A tyrosine on a strand of ureidoglycolate lyase, an enzyme from Saccharomycetales yeasts, is the landmark of the site addressed by this 63-residue minibinder.

Target sequence: MVLKTFETQGISEVEAELLTPEGFAPYGGVISADHQISTTKSSAANYGTATKVHKVAPIENAYAQCPSGKHATANWNIFRCKAPKHLISNKHDGSKAYLSQVLERHPYSTQTFVPMGQDLKKKSYLVIVAKTDESSDGRLPDPDTFKAFVCRGNQSVTYGRGTWHAPMVVIDEEIPHIDFAVFIHENGVPDEDVNECYFRPGVSIKYSIEKHAAKL

Starting binder: SIAAYMSPAQRAEARAYLEEALAEHGDDVSDGYKGGKMTRIEVEFMRETLDDLDRVDAEEARR

Backbone model:
């Protein structure tokens, strides 16, 4: 269900930051071994050839609270995402901008996106989120709170239940697409599975692509 | 307008993408998410972007 279209002419450009578990914590969990191998509880596995890092991004099914009472199934979907070249521009300082025009949320489930077959260290996609506007009785995002993260090919996210997020934005324009494995609970009732808000003309997201050998 | 920050080559690529997407999906829309369909608002935004690309191209042609 499209809940609202916001006017965004007065919304400042948002600068994307590198994805970290700490920076993303208000919005959900990150799956990023480089950050979590030393900071999250772990144990030896597979007779010493593996390290298990425990519970890095919890999964939730809240469909017991859905209006229809229809039970959800747990599903793996594939999202094949292309760079949205019609929404990406070059800035004069050598950085790039993406025009973010839609946020969505899943009121009764977490949603996990895992990129498949990507270069481990390459900056590959953006994750864009916003906080919920508490003055809207928790129904709407706050357009003044857009936040963006540059994600490497070896990083995944779990959006928390009801977290406002954009579609995954492929920023590597030299590859044909990124395939994401996507885990979600869904019951097939459109308005219970997803809510959407649009932004006219959109919120500009500034980002830079540097060599993948830069810090982390 | 984002079109104003694109090179002629970027605008041509953006136009090709938008024209293909609208040809494939632009007449089969919904008022909210329904699997396999674009929303009416997504189509509106795509058509607005095409108009902006045309405007910028026309402005550059007059210089």
């Amino acid at each position: 269900m499209v809940l609202k279209t916001f006017e965004t002419q007065g919304i400042s450009e948002v600068e994307a930051e590198l994805l970290t578990p700490e920076g993303f914590a208000p919005y959900g969990g990150v799956i990023s071994a480089d950050h979590q191998i030393s900071t999250t509880k772990s144990s030896a596995a597979n007779y010493g050839t593996a390290t298990k890092v425990h519970k890095v991004a919890p999964i939730e099914n809240a469909y017991a609270q859905c209006p229809s009472g229809k039970h959800a199934t747990a599903n793996w979907n594939i999202f094949r995402c292309k760079a949205p070249k019609h929404l990406i521009s070059n800035k004069h300082d050598g950085s790039k901008a993406y025009l973010s025009q839609v946020l969505e949320r899943h009121p009764y489930s977490t949603q996990t996106f895992v990129p498949m077959g990507q270069d481990l260290k390459k900056k590959s996609y953006l994750v864009i989120v916003a906080k919920t506007d508490e003055s809207s009785d928790g129904r709407l995002p706050d357009p003044d709170t857009f936040k963006a993260f540059v994600c490497r090919g070896n990083q995944s996210v779990t959006y928390g239940r009801g977290t406002w997020h954009a579609p995954m934005v492929v920023i590597d324009e030299e590859i044909p697409h990124i395939d994401f494995a996507v885990f979600i609970h869904e019951n097939g009732v459109p308005d219970e599975d997803v809510n959407e808000c649009y932004f006219r003309p959109g919120v500009s997201i500034k980002y830079s692509i540097e060599k993948h050998a830069a810090k982390l | 307008s984002i079109a104003a920050y694109m090179s002629p080559a970027q605008r041509a690529e953006a136009r090709a993408y938008l024209e293909e997407a609208l040809a494939e999906h632009g007449d089969d829309v919904s008022d909210g998410y329904k699997g396999g369909k674009m929303t009416r608002i997504e189509v509106e935004f795509m058509r607005e972007t095409l108009d902006d690309l045309d405007r910028v191209d026309a402005e550059e042609a007059r210089r």

That tyrosine, Tyr198, and the nearby target residue Arg200 meet the binder's second helix. The binder's first helix and opening loop meet a target loop around His86. All structures here are predicted, and every change in binding is computed from them rather than measured. Each candidate is compared with the parent sequence, the best design so far.

## Candidate 1

Q: True or false: changing binder phenylalanine 45 to aspartate would boost predicted affinity.

A: False; predicted affinity goes down. From the second helix, Phe45 rests against target Gln101, Tyr198, Phe199 and Arg200. With aspartate, the binder cannot be placed reliably. A small carboxylate probably cannot replace the ring's broad surface, even near an arginine. Phe45 stays.

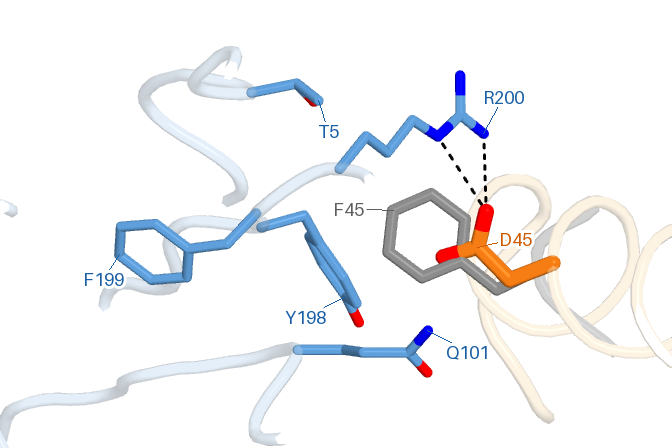
Phenylalanine 45 (gray) to aspartate (orange), with target residues including Tyr198 and Arg200 in blue. Each close-up shows one of several predicted models, with close polar atoms joined by dashes; only those that persist from model to model count as bonds in the text.

## Candidate 2

Q: Choose one label for binder methionine 6 to glutamate: beneficial, detrimental, or neutral.

A: Detrimental, by prediction. Met6, in the opening loop, leans on target His86, whereas the glutamate variant has no dependable binding geometry. Negative charge may be poorly accommodated here. The parent sequence stands.

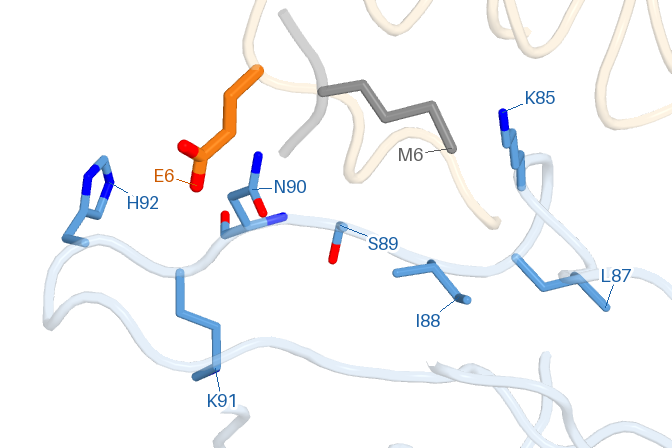
Methionine 6 to glutamate, near target Lys85, Ile88 and Ser89.

## Candidate 3

Q: Does binder isoleucine 2 to proline compromise recognition of the target?

A: No, predicted recognition improves. Ile2, in the opening loop, contacts target Leu87, Ile88 and Ser89; proline keeps Leu87 and trades the others for Leu99. Binder Tyr5 gains a backbone-to-backbone hydrogen bond with target Asn90, and binder Thr39 settles against target Tyr198. The compact ring may suit the two leucines while steadying the loop. Pro2 is carried forward.

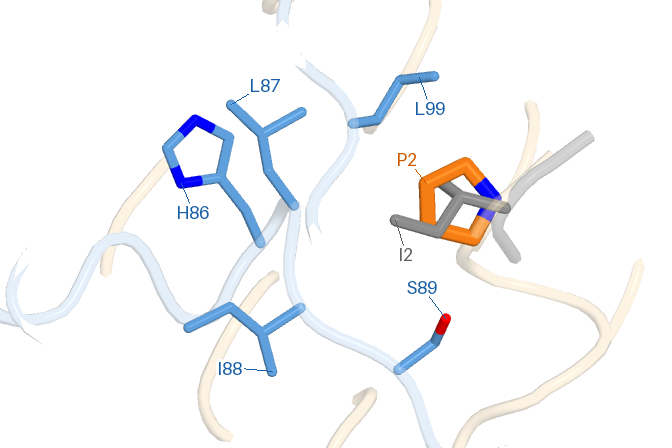
Isoleucine 2 to proline, near target Leu87 and Leu99.

## Candidate 4

Q: True or false: binder glycine 32 to alanine, with phenylalanine 45 to tyrosine, would raise modelled affinity.

A: False; modelled affinity falls sharply. In the parent sequence, loop residue Gly32 grazes target Met1, Val2 and Glu196, while Phe45 covers the Tyr198 patch. The variant finds no convincing placement. Either added group might crowd the interface, but their effects cannot be separated here. Neither is kept.

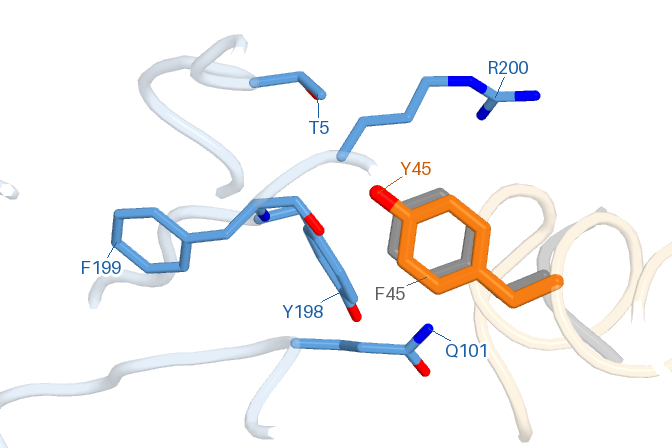
Phenylalanine 45 to tyrosine, near target Gln101, Tyr198 and Arg200.

## Candidate 5

Q: Is binder threonine 49 to aspartate beneficial, detrimental, or neutral?

A: Detrimental, as computed. Thr49, on the second helix, only brushes target His86. Aspartate adds faint contact with target Leu87 and Gln101, while binder Thr39 loses its packing against target Tyr198. A charge with no strong partner may be costly to shield from water. Thr49 remains.

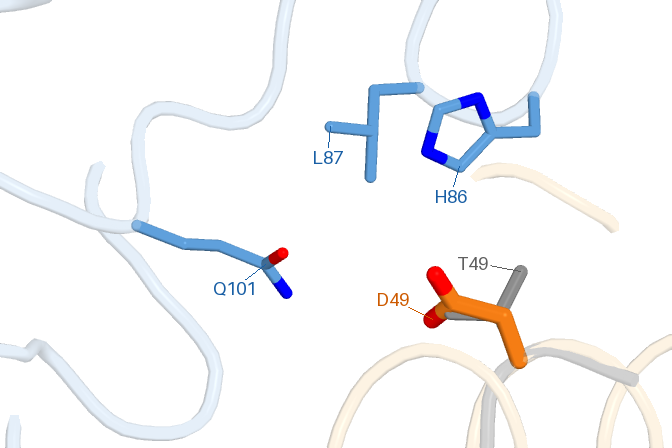
Threonine 49 to aspartate, near target His86, Leu87 and Gln101.

## Candidate 6

Q: Do binder proline 2 to leucine and isoleucine 41 to tyrosine compromise recognition?

A: Yes, predicted recognition is severely compromised. Pro2 lies against target Leu87 and Leu99, and Ile41, on the second helix, against target Tyr198. After both substitutions, the binder's position is uncertain. A looser loop, an oversized ring or both could be responsible. The pair is dropped.

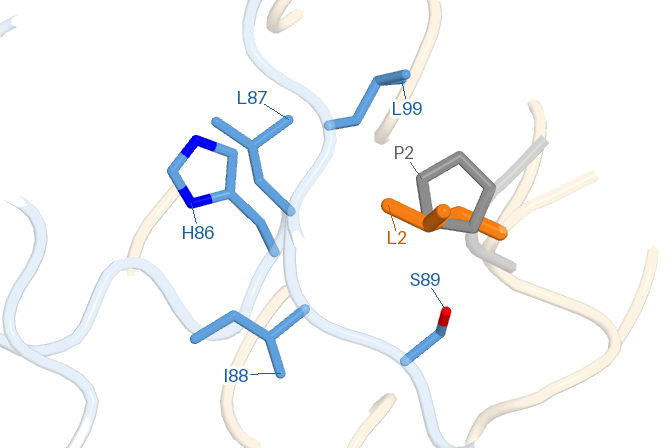
Proline 2 to leucine, near target Leu87 and Leu99.

## Candidate 7

Q: True or false: binder phenylalanine 45 to isoleucine would strengthen predicted binding.

A: False; predicted binding is far weaker. No trustworthy arrangement replaces the ring's contacts with target Gln101, Tyr198, Phe199 and Arg200. Isoleucine is hydrophobic but branched, which suggests that the flat aromatic shape matters too. Phe45 is retained.

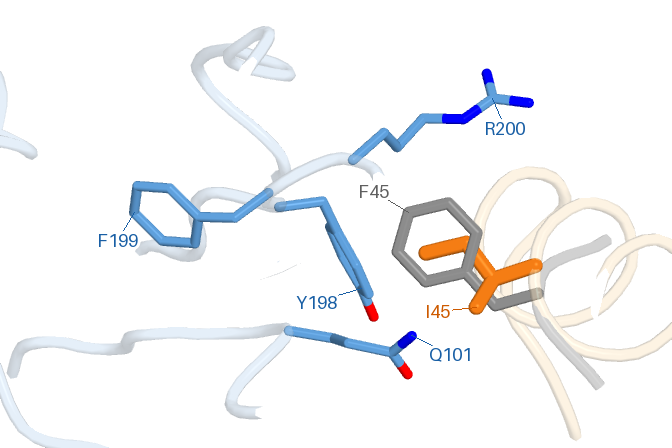
Phenylalanine 45 to isoleucine, near target Gln101, Tyr198, Phe199 and Arg200.

## Candidate 8

Q: Choose one label for binder leucine 18 to serine: beneficial, detrimental, or neutral.

A: Detrimental, in the model. Leu18, on the first helix, presses against target His86, which serine scarcely reaches. Binder Met46 and Thr49 gain contact with that histidine, and binder Tyr17 with target Pro84. However, binder Tyr5 loses its bond to target Asn90, and binder Phe45 loses target Phe199. The rearrangement apparently fails to make up for the leucine, which stays.

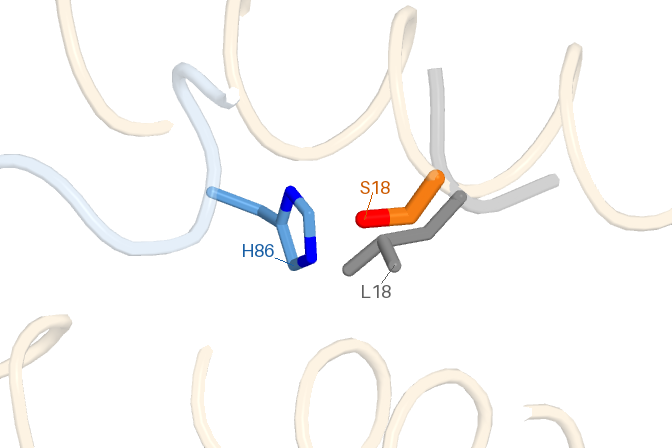
Leucine 18 to serine, beside target His86.

## Candidate 9

Q: Do binder tyrosine 17 to isoleucine and phenylalanine 45 to glycine compromise recognition?

A: Yes, computed recognition suffers greatly. Tyr17, on the first helix, meets target His86, and Phe45 meets the Tyr198 patch. Without these rings, no reliable complex emerges. Earlier results make the loss of Phe45 a likely contributor, though neither substitution is isolated. Both are discarded.

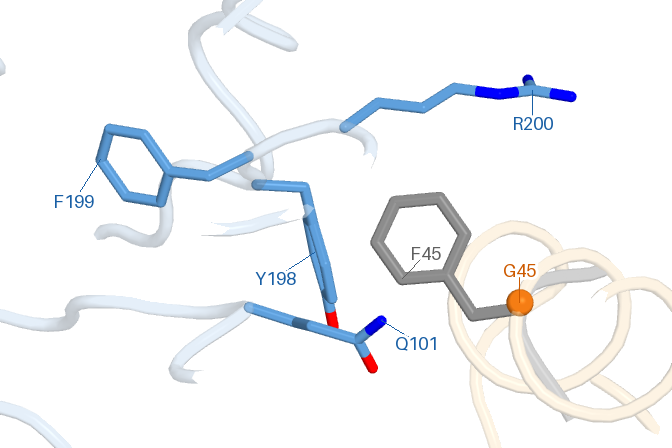
Phenylalanine 45 to glycine, near target Tyr198, Phe199 and Arg200.

## Candidate 10

Q: True or false: binder glycine 32 to tryptophan would boost expected affinity.

A: False; expected affinity drops. Glycine skims target Met1, Val2 and Glu196, whereas tryptophan sits firmly against target Met1 and Pro190. These contacts do not explain the decline; the loop may need glycine's backbone freedom. Gly32 stays.

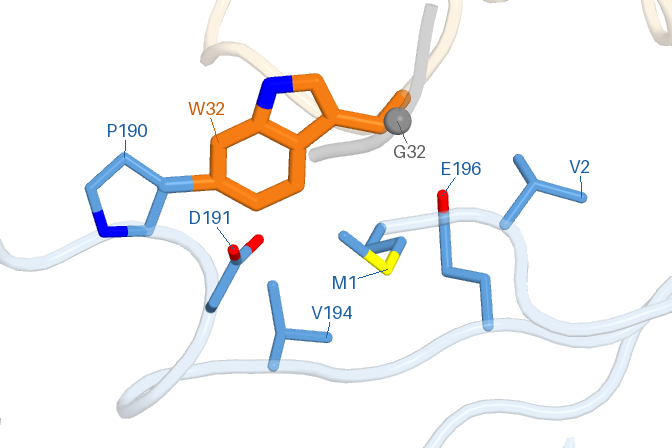
Glycine 32 to tryptophan, near target Met1, Pro190 and Glu196.

## Candidate 11

Q: Which label fits binder methionine 6 to aspartate with tyrosine 33 to isoleucine: beneficial, detrimental, or neutral?

A: Detrimental, by a large predicted margin. Met6 contacts target His86, and loop residue Tyr33 contacts target Val194; the variant's placement is unresolved. The negative charge recalls candidate 2, but losing the aromatic ring may also matter. The parent sequence is unchanged.

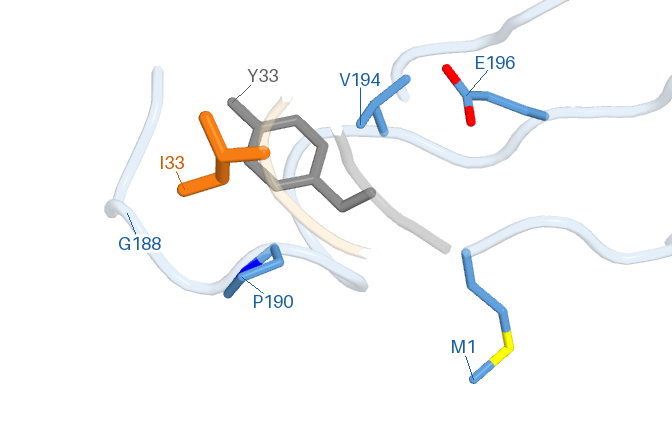
Tyrosine 33 to isoleucine, laid onto the earlier design's pose, near target Pro190, Val194 and Glu196.

## Candidate 12

Q: Does binder glycine 35 to proline compromise recognition?

A: No, modelled recognition improves. Gly35, in the loop between the helices, has no lasting target contact. Proline just reaches target Pro190, while binder Thr39 loses its packing against target Tyr198. The contacts explain little, so the benefit may come from a stiffer loop. Pro35 joins the parent sequence.

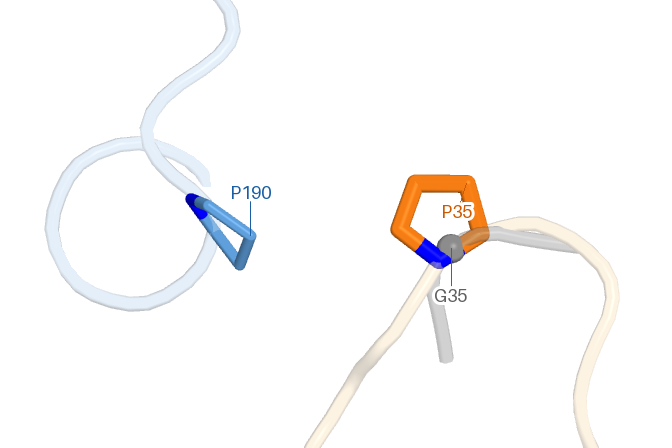
Glycine 35 to proline, beside target Pro190.

## Candidate 13

Q: True or false: binder phenylalanine 45 to tyrosine, on its own, would raise predicted affinity.

A: False; predicted affinity declines. Tyrosine preserves the contacts with target Gln101, Tyr198, Phe199 and Arg200 and adds a hydrogen bond to the Phe199 backbone. Binder Tyr33 also gains a backbone hydrogen bond with target Glu196. Stripping water from the new hydroxyl may cost more than these bonds return. Phe45 remains.

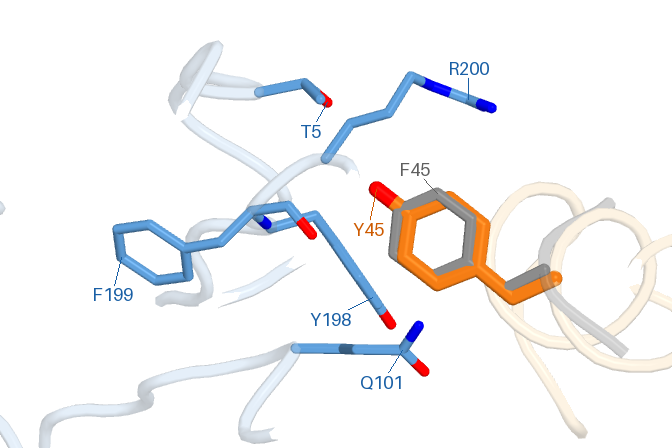
Phenylalanine 45 to tyrosine, near target Gln101, Tyr198 and Phe199.

## Candidate 14

Q: Choose one label for binder proline 35 to leucine with glutamate 44 to glutamine: beneficial, detrimental, or neutral.

A: Detrimental, by prediction. Leucine gives up the light contact with target Pro190. On the second helix, Glu44 forms a salt bridge with target Arg200, which neutral glutamine merely brushes. Lost charge pairing and lost loop rigidity are both plausible causes. Neither substitution is kept.

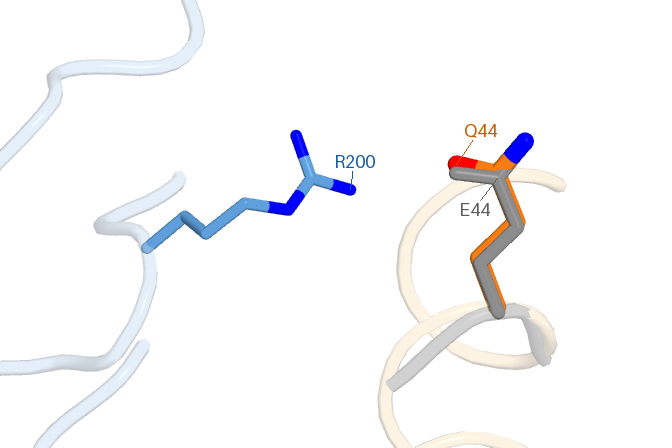
Glutamate 44 to glutamine, beside target Arg200.

## Candidate 15

Q: Do binder glutamate 13 to arginine and isoleucine 41 to leucine compromise recognition?

A: Yes, predicted recognition is much poorer. Glu13, on the first helix, forms a salt bridge with target Lys85; arginine stays in contact but loses the bridge. Binder Leu41 keeps target Tyr198 and adds Val2. Repulsion between positive charges is a reasonable suspect, although the leucine may contribute. Both are dropped.

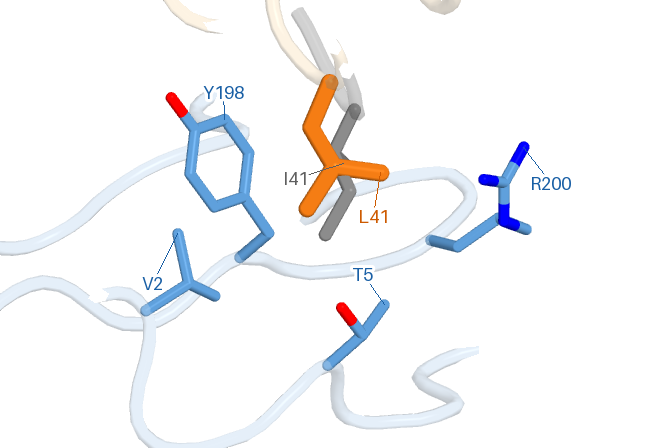
Isoleucine 41 to leucine, near target Val2 and Tyr198.

## Candidate 16

Q: True or false: binder tyrosine 33 to leucine, with threonine 39 to serine, would boost computed affinity.

A: False; computed affinity falls steeply. Tyr33 now spans target Pro190, Val194 and Glu196, and leucine retains only Val194. At binder loop position 39, serine preserves the hydrogen bond to target Tyr198. The missing ring is the more visible loss, but threonine's methyl group could matter too. The parent sequence stands.

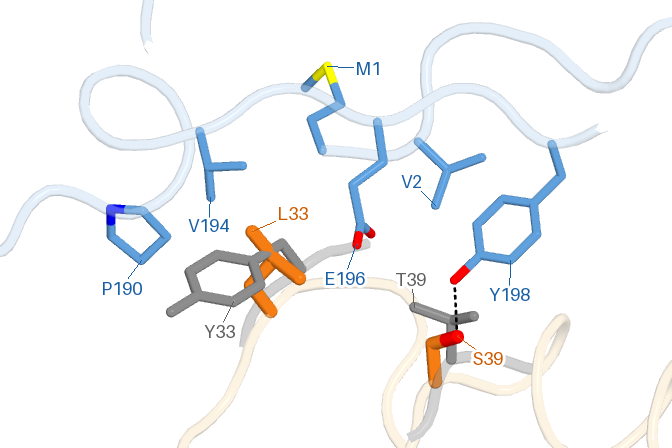
Tyrosine 33 to leucine and threonine 39 to serine, near target Pro190, Val194 and Tyr198.

## Candidate 17

Q: Is binder tyrosine 5 to asparagine with methionine 6 to glutamine beneficial, detrimental, or neutral?

A: Beneficial, as modelled. Asn5 keeps the backbone bond to target Asn90, which needs no particular side chain. Gln6 exchanges methionine's contact with target His86 for hydrogen bonds to the target backbone at Lys85 and Ile88, plus contact with Ser89. An amide can donate hydrogen bonds, unlike the carboxylates tried here, which may explain the contrast. The gain belongs to the pair, and both are carried forward.

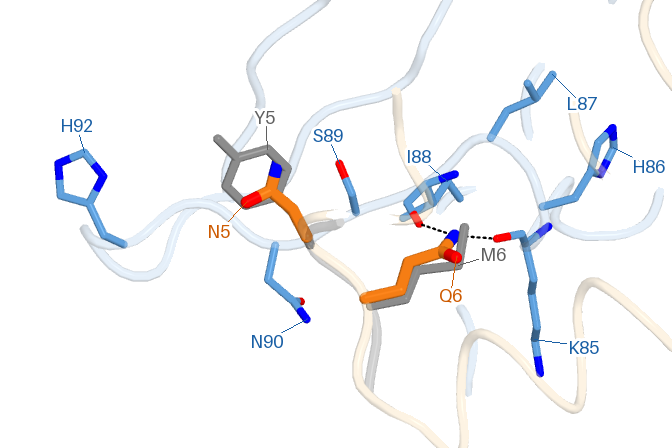
Methionine 6 to glutamine and tyrosine 5 to asparagine, near target Lys85, Ile88, Ser89 and Asn90.

## Candidate 18

Q: Do binder tyrosine 33 to tryptophan and isoleucine 41 to valine compromise recognition?

A: No, predicted recognition is essentially unaffected. Tryptophan keeps tyrosine's current contacts with target Pro190 and Val194 and adds Glu196, while valine still meets target Tyr198. Both substitutions may be tolerated because they conserve side-chain character, or their effects may cancel. Neither is adopted.

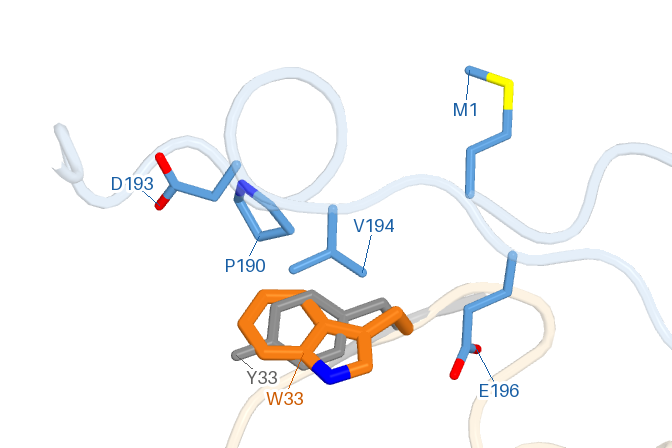
Tyrosine 33 to tryptophan, near target Pro190, Val194 and Glu196.

## The resulting design

The best design overall is candidate 17: SPAANQSPAQRAEARAYLEEALAEHGDDVSDGYKPGKMTRIEVEFMRETLDDLDRVDAEEARR

It combines isoleucine 2 to proline, tyrosine 5 to asparagine, methionine 6 to glutamine and glycine 35 to proline. Its predicted binding is far better than the starting binder's, and its interface is modelled with confidence.

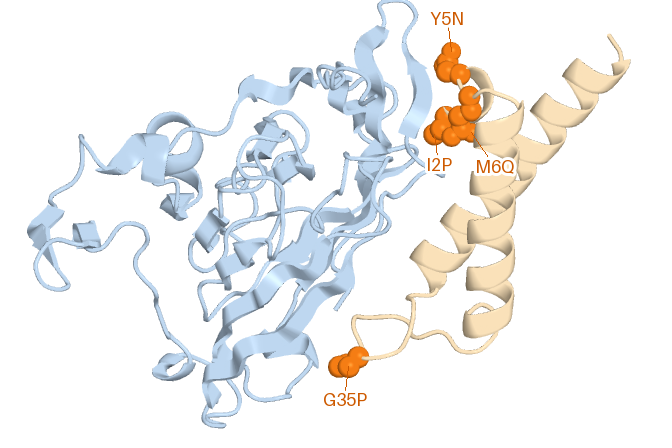
The final complex, with the target pale blue, the binder pale orange and side chains that differ from the start as orange spheres.

## What the predictions favor

At the target's Tyr198 patch, the predictions favor phenylalanine at binder position 45 over aspartate, isoleucine or tyrosine. Around it, the best design uses Thr39 for hydrogen bonding, branched Ile41 and Glu42 for packing, and acidic Glu44 and Glu48 to pair with target Arg200.

Target His86 is covered by binder Ala14, Tyr17 and Leu18, while binder Glu13 pairs with target Lys85 and binder Gln10 bonds to target Asn90. In the binder's loops, the predictions favor prolines at 2 and 35 and glycine at 32. Paired substitutions also point to a neutral amide at 6 and an aromatic ring at 33.

They disfavor negative charge at binder positions 6 and 49 and a small polar residue at 18. Less certainly, they disfavor removing the acids at 13 and 44 or placing a bulky ring at 41. Extra contacts alone do not ensure better predicted binding to this target.